Q: The target is a contact-dependent growth inhibition system immunity protein from Actinomycetes.

Target sequence: MTAAPDPRRSVEQLTRSHWPDPPPGATRLVTVAHALRRRPVGELTVEQLRLLIGQRIDLPHLLPLALRVLRADPLAEGDLYPGDLLAAVLRCTAEDWSGCPGAEAEVRELARTSGIRP

Starting minibinder: QSEWEMFLRFFRNALAELLEFLRHAPGLSPETLARRIDRNFSQDFLEFFRLFRDYIREERRRRRQ

A: Every structure and outcome here is a computed prediction, not a measurement.

Q: The first candidate is Ala16Leu, in the binder's first helix, where alanine grazes target Arg91. Is it predicted to strengthen or weaken the complex?

A: Neither, so the starting design remains the current lead. Leucine finds no steady contact, which suggests its extra bulk goes unused.

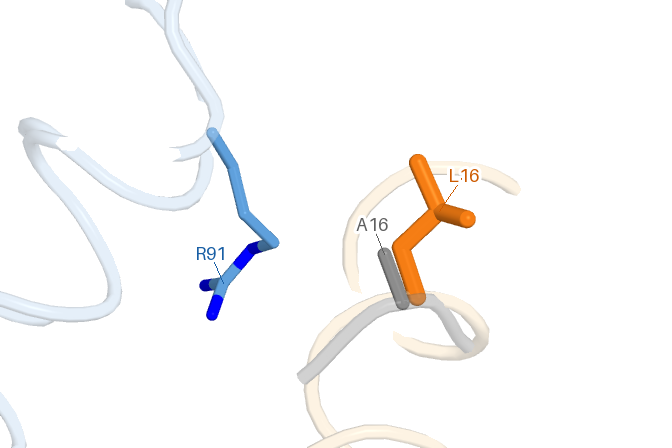
Ala16Leu is shown near target Arg91, with the old side chain gray, the new one orange and the target blue. These views use one predicted model apiece and draw its polar contacts as dashes; the text follows the consensus of the predictions, so the two can differ.

Q: Binder Arg23 sits near the like charge of target Arg117. Is Arg23Lys a stronger or weaker predicted binder than the current lead?

A: About on par, and it is not kept. Lysine makes no lasting target contact, so that repulsion probably costs little.

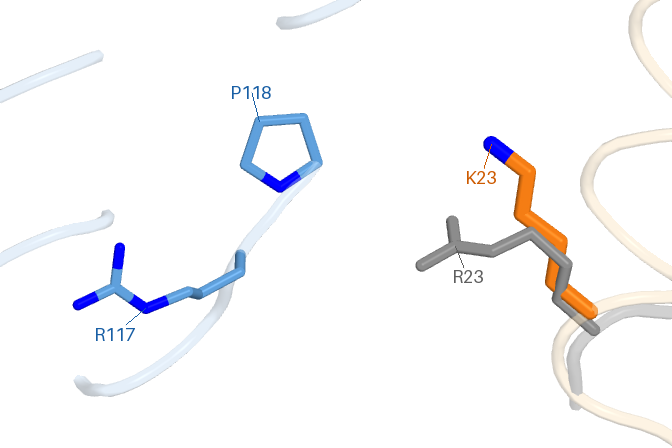
Arg23Lys is shown with target Arg117 and Pro118.

Q: Binder His24 rests against Tyr81 in a target loop. How does His24Asn fare in the model?

A: About equally, so histidine stays. Asparagine also meets Tyr81, and binder Arg23 gains a hydrogen bond to the backbone of target Pro118, without evident benefit.

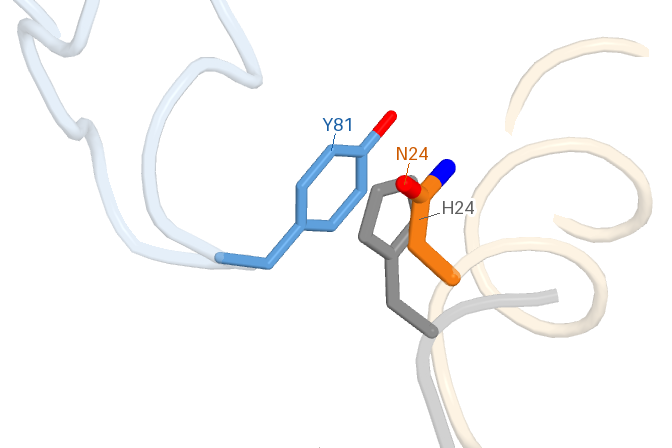
His24Asn is shown with target Tyr81.

Q: Binder Glu17, in the first helix, forms salt bridges with target Arg50 and Arg91 and touches Leu80. Does Glu17Tyr tighten or loosen the modelled complex?

A: It loosens it greatly. Tyrosine lies against target Arg50, Leu80 and Ala88, and binder Asn13 gains a hydrogen bond to target Gln55, but the salt bridges vanish. A neutral ring seems a poor substitute for an acid between arginines.

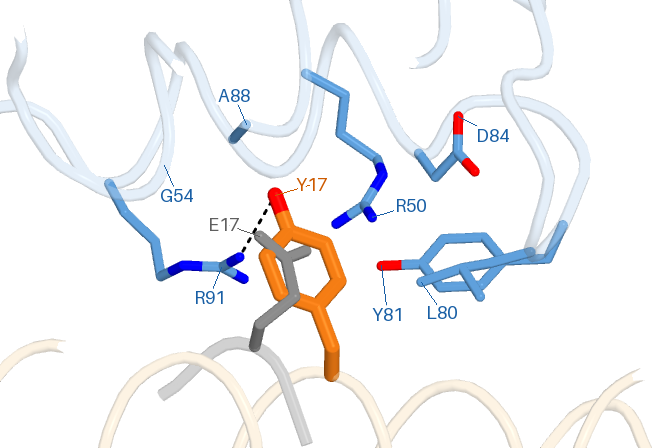
Glu17Tyr is shown with target residues including Arg50, Leu80, Ala88 and Arg91.

Q: Glu17Phe replaces the same salt-bridging glutamate. Is predicted binding tighter or looser than the current lead's?

A: Far looser. Phenylalanine touches the same residues as tyrosine, and binder Phe10 loses contact with target Trp19. Both results point to a need for the negative charge, and Glu17 stays.

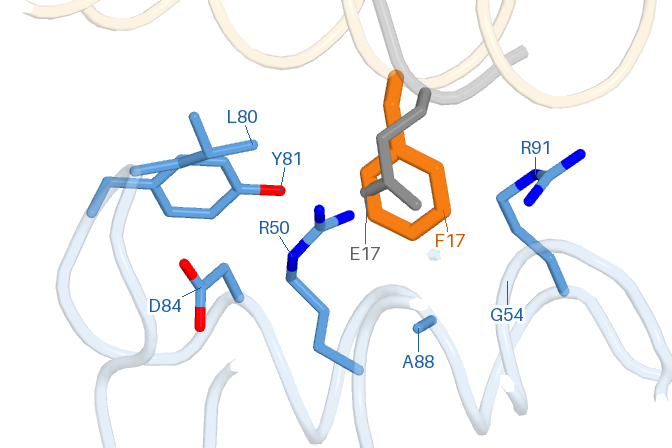
Glu17Phe is shown with target residues including Arg50, Leu80, Ala88 and Arg91.

Q: Does His24Ile, replacing the histidine against target Tyr81, strengthen or weaken the predicted complex?

A: It weakens it. Isoleucine still touches Tyr81, so the contacts do not explain the loss. Since asparagine is tolerated, this position may prefer a polar side chain.

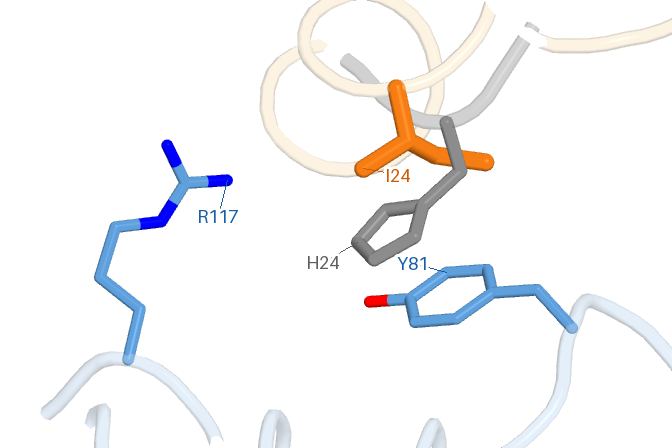
His24Ile is shown with target Tyr81 and Arg117.

Q: Binder Glu20, in the first helix, only brushes target Tyr81, Ala87 and Arg91. Is Glu20Ile expected to bind more strongly or more weakly?

A: About the same, and it is set aside. Isoleucine settles against Tyr81 and Arg91, while target Asp79 gains a salt bridge from binder Arg39 and a hydrogen bond from binder Asn40. Binder Phe21 loses Tyr81, however, so the effects may cancel.

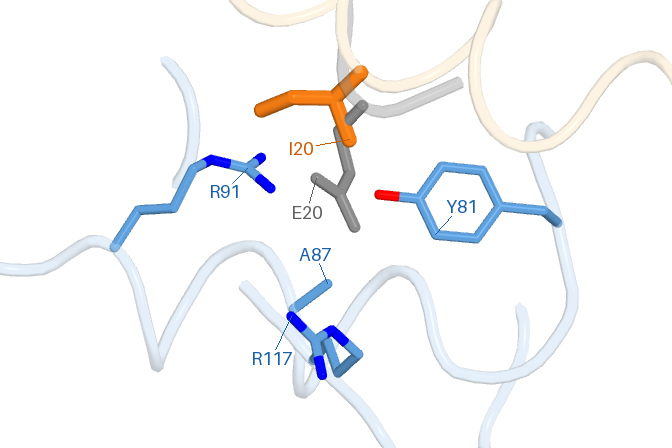
Glu20Ile is shown with target Tyr81, Ala87, Arg91 and Arg117.

Q: Binder Asn13, also in the first helix, lies against target Gln55 and hydrogen-bonds to its backbone. How does Asn13Gln fare in the prediction?

A: Far worse. Glutamine keeps the contact but loses the hydrogen bond. Its extra methylene probably carries the amide out of position.

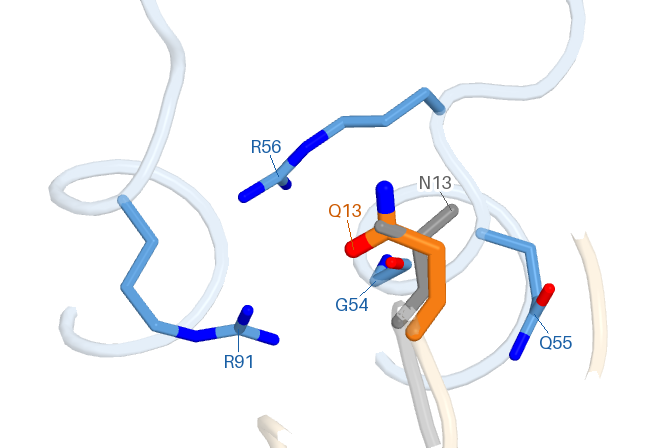
Asn13Gln is shown with target Gly54, Gln55, Arg56 and Arg91.

Q: His24Tyr enlarges the ring that meets target Tyr81. Does the modelled complex tighten or loosen?

A: It loosens. The Tyr81 contact persists, leaving the cause unclear. Taken together, the changes here suggest that a compact polar residue fits best.

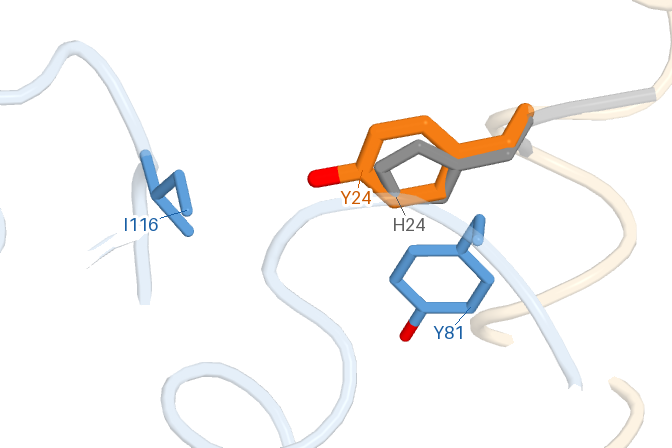
His24Tyr is shown with target Tyr81 and Ile116.

Q: Asn13Thr replaces the asparagine bonded to target Gln55's backbone. Is predicted binding tighter or looser?

A: Much looser. Threonine touches target Gly54 and Gln55 without that bond, perhaps because its hydroxyl cannot reach. Packing also shifts elsewhere: despite some new contacts, binder Phe10 loses target Trp19 and binder Glu17 loses target Leu80.

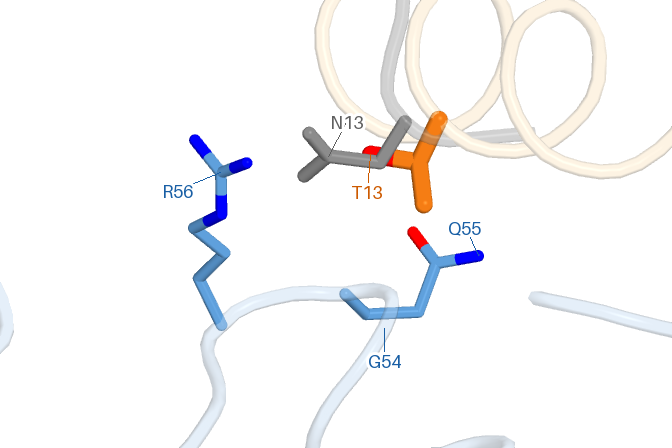
Asn13Thr is shown with target Gly54, Gln55 and Arg56.

Q: In the binder's second helix, Asn40 leans on target Leu80. Does Asn40Asp strengthen or weaken the computed complex?

A: It weakens it sharply. Aspartate keeps the Leu80 contact but puts a negative charge beside target Asp79, making repulsion the likely cause.

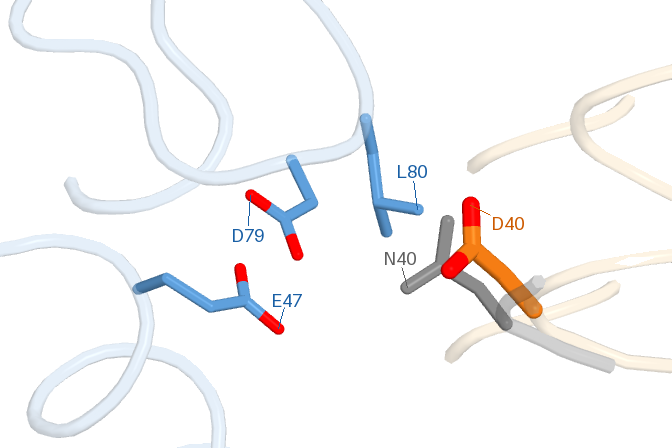
Asn40Asp is shown with target Glu47, Asp79 and Leu80.

Q: Asn13Asp turns the amide bonded to target Gln55 into an acid. Is it a stronger or weaker predicted binder?

A: Far weaker, so Asn13 stays. Aspartate still touches Gln55, but the backbone bond is gone. It has asparagine's shape without its hydrogen-bond donor, so this site appears to need both the right reach and a donor.

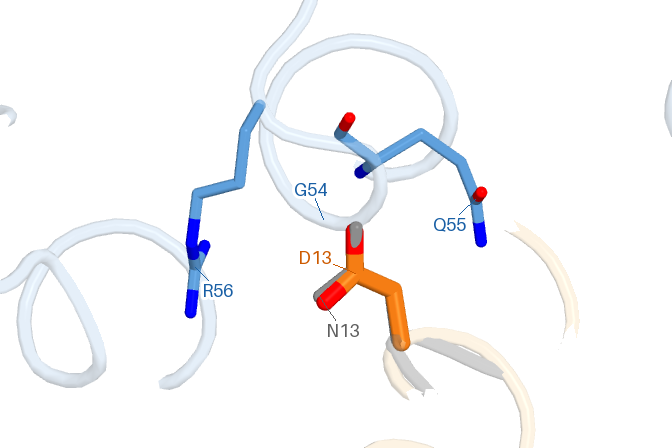
Asn13Asp is shown with target Gly54, Gln55 and Arg56.

Q: Binder Phe10, in the first helix, nestles among target Trp19, Leu29, Val30, Ala33, Gln55 and Ile57. How does Phe10Pro fare in the model?

A: Worse. A backbone hydrogen bond to Gln55 appears, as does a salt bridge from binder Arg39 to target Asp79, but the ring's packing is lost. Vacating this largely hydrophobic patch probably hurts, and proline may also strain the helix.

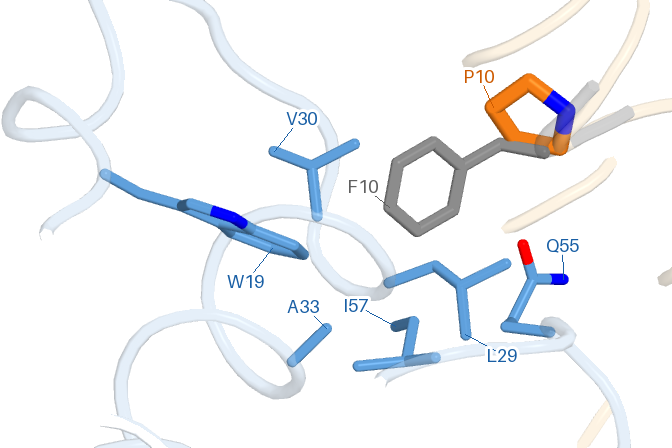
Phe10Pro is shown with target Trp19, Leu29, Val30, Ala33, Gln55 and Ile57.

Q: Binder Phe21 covers target Leu80 and Tyr81. Does Phe21Leu tighten or loosen the modelled complex?

A: Neither, and the starting design still leads. Leucine keeps only Tyr81, and binder Glu17 also loses Leu80. New contacts may compensate: binder Phe7 reaches target Ala26 and Val30, and binder Glu20 meets Tyr81.

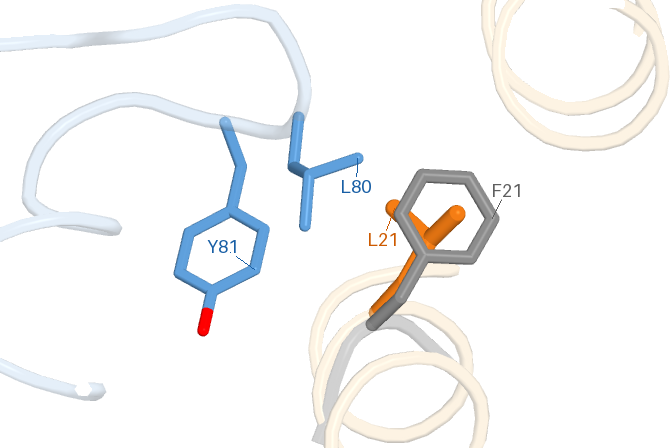
Phe21Leu is shown with target Leu80 and Tyr81.

Q: Binder Leu33, in the second helix, has no stable target contact. Is Leu33Arg predicted to bind more tightly or more loosely?

A: More tightly, and it becomes the current lead. Arginine has no stable target contact either, so the interface does not explain the gain. An effect on the binder's own fold or surface is possible.

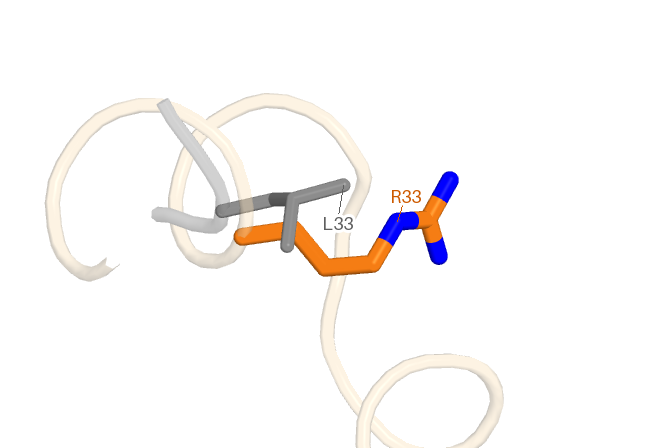
Leu33Arg is shown with no target residue near enough to draw.

Q: With Leu33Arg carried forward, binder Arg9 just skims target Gln55. Does Arg9Lys strengthen or weaken the predicted complex?

A: Neither, so arginine stays. Lysine skims Gln55 too, suggesting that either positive side chain serves at so marginal a contact.

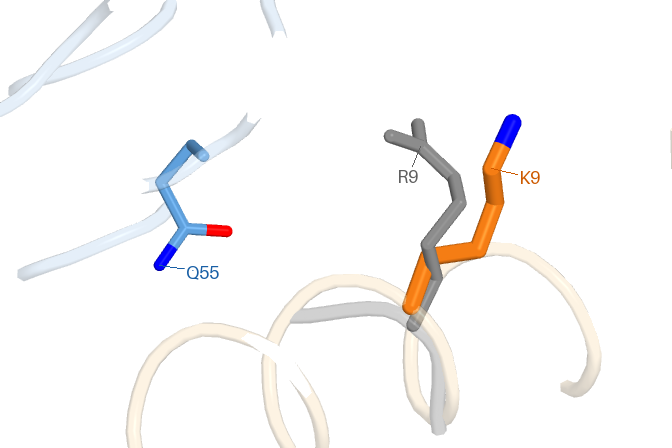
Arg9Lys is shown with target Gln55.

Q: In the current lead, Asn40 touches target Leu80 and hydrogen-bonds to the backbone of target Asp79. Is Asn40Arg a stronger or weaker predicted binder?

A: Weaker, and it is dropped. Arginine keeps Leu80 and forms salt bridges with target Glu47 and Asp79, but loses the backbone bond and approaches target Arg28. Binder Arg36 picks up a bond to Asp79's backbone, while binder Gln43 loses Arg28. With both charges nearby on the target, a neutral residue seems to suit this position.

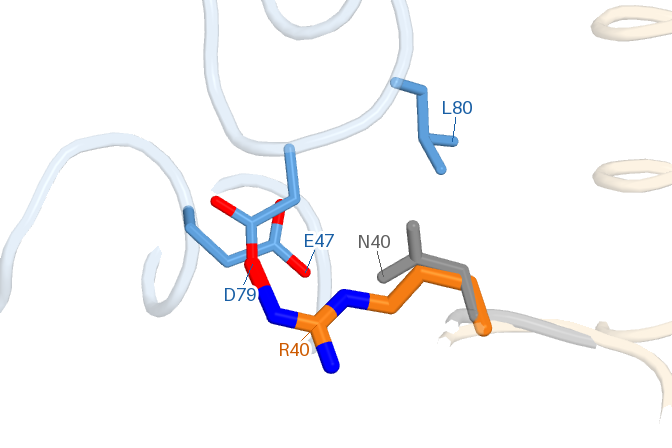
Asn40Arg is shown with target Glu47, Asp79 and Leu80.

Q: Glu20Ala trims the glutamate that brushes target Tyr81, Ala87 and Arg91. How does it fare against the current lead in the model?

A: Better, and it is kept. Alanine only grazes Tyr81 and Arg91. Binder Phe10 gains a backbone hydrogen bond to target Gln55 and binder Glu17 now presses against target Arg50, although binder Arg23 nears the like charge of Arg91. Isoleucine also removes the acid but brings no gain, so small size may be what helps the helix settle.

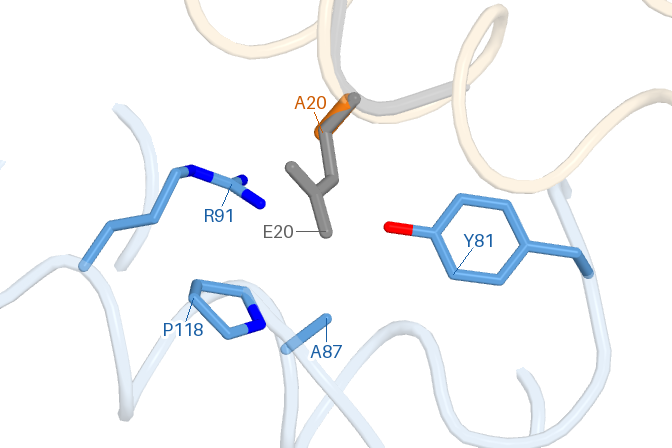
Glu20Ala is shown with target Tyr81, Ala87, Arg91 and Pro118.

Q: Which design comes out best overall?

A: Glu20Ala+Leu33Arg, which is predicted to bind better than the start and has a confidently modelled interface.

Final sequence: QSEWEMFLRFFRNALAELLAFLRHAPGLSPETRARRIDRNFSQDFLEFFRLFRDYIREERRRRRQ

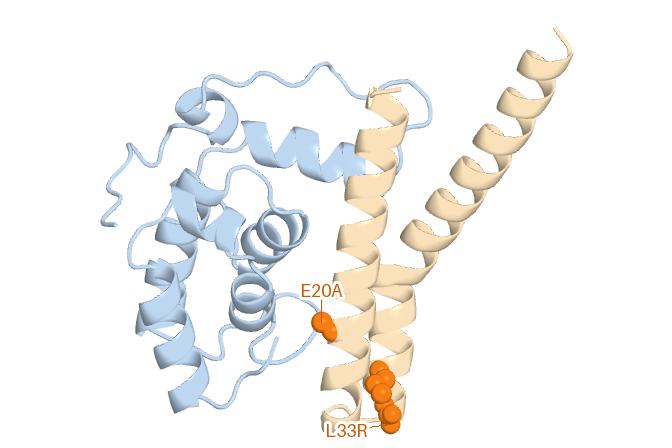
The final complex shows the target in pale blue, the binder in pale orange and the Glu20Ala+Leu33Arg side chains as orange spheres.

Q: What does this target want from a binder?

A: The predictions favor anchors along the binder's first helix. Phe10 supplies a large hydrophobic ring for the patch around target Trp19, Leu29 and Ile57. Asn13 offers a short amide to the backbone of target Gln55, and Glu17 places an acid between target Arg50 and Arg91.

Along the target loop holding Asp79, Leu80 and Tyr81, they favor neutral asparagine at binder position 40, phenylalanine or leucine at 21, and histidine or asparagine at 24. Binder Arg36 and Asp44 pair with target Glu77 and Arg28, and binder Phe41 and Phe48 cover target Leu80 and Leu29, though no candidate tests these. Both predicted gains come from residues with little or no direct contact: alanine at 20 and arginine at 33.

The predictions argue most strongly against aromatic rings at binder position 17, glutamine, threonine or aspartate at 13, and aspartate at 40. They also disfavor arginine at 40, proline at 10, and isoleucine or tyrosine at 24.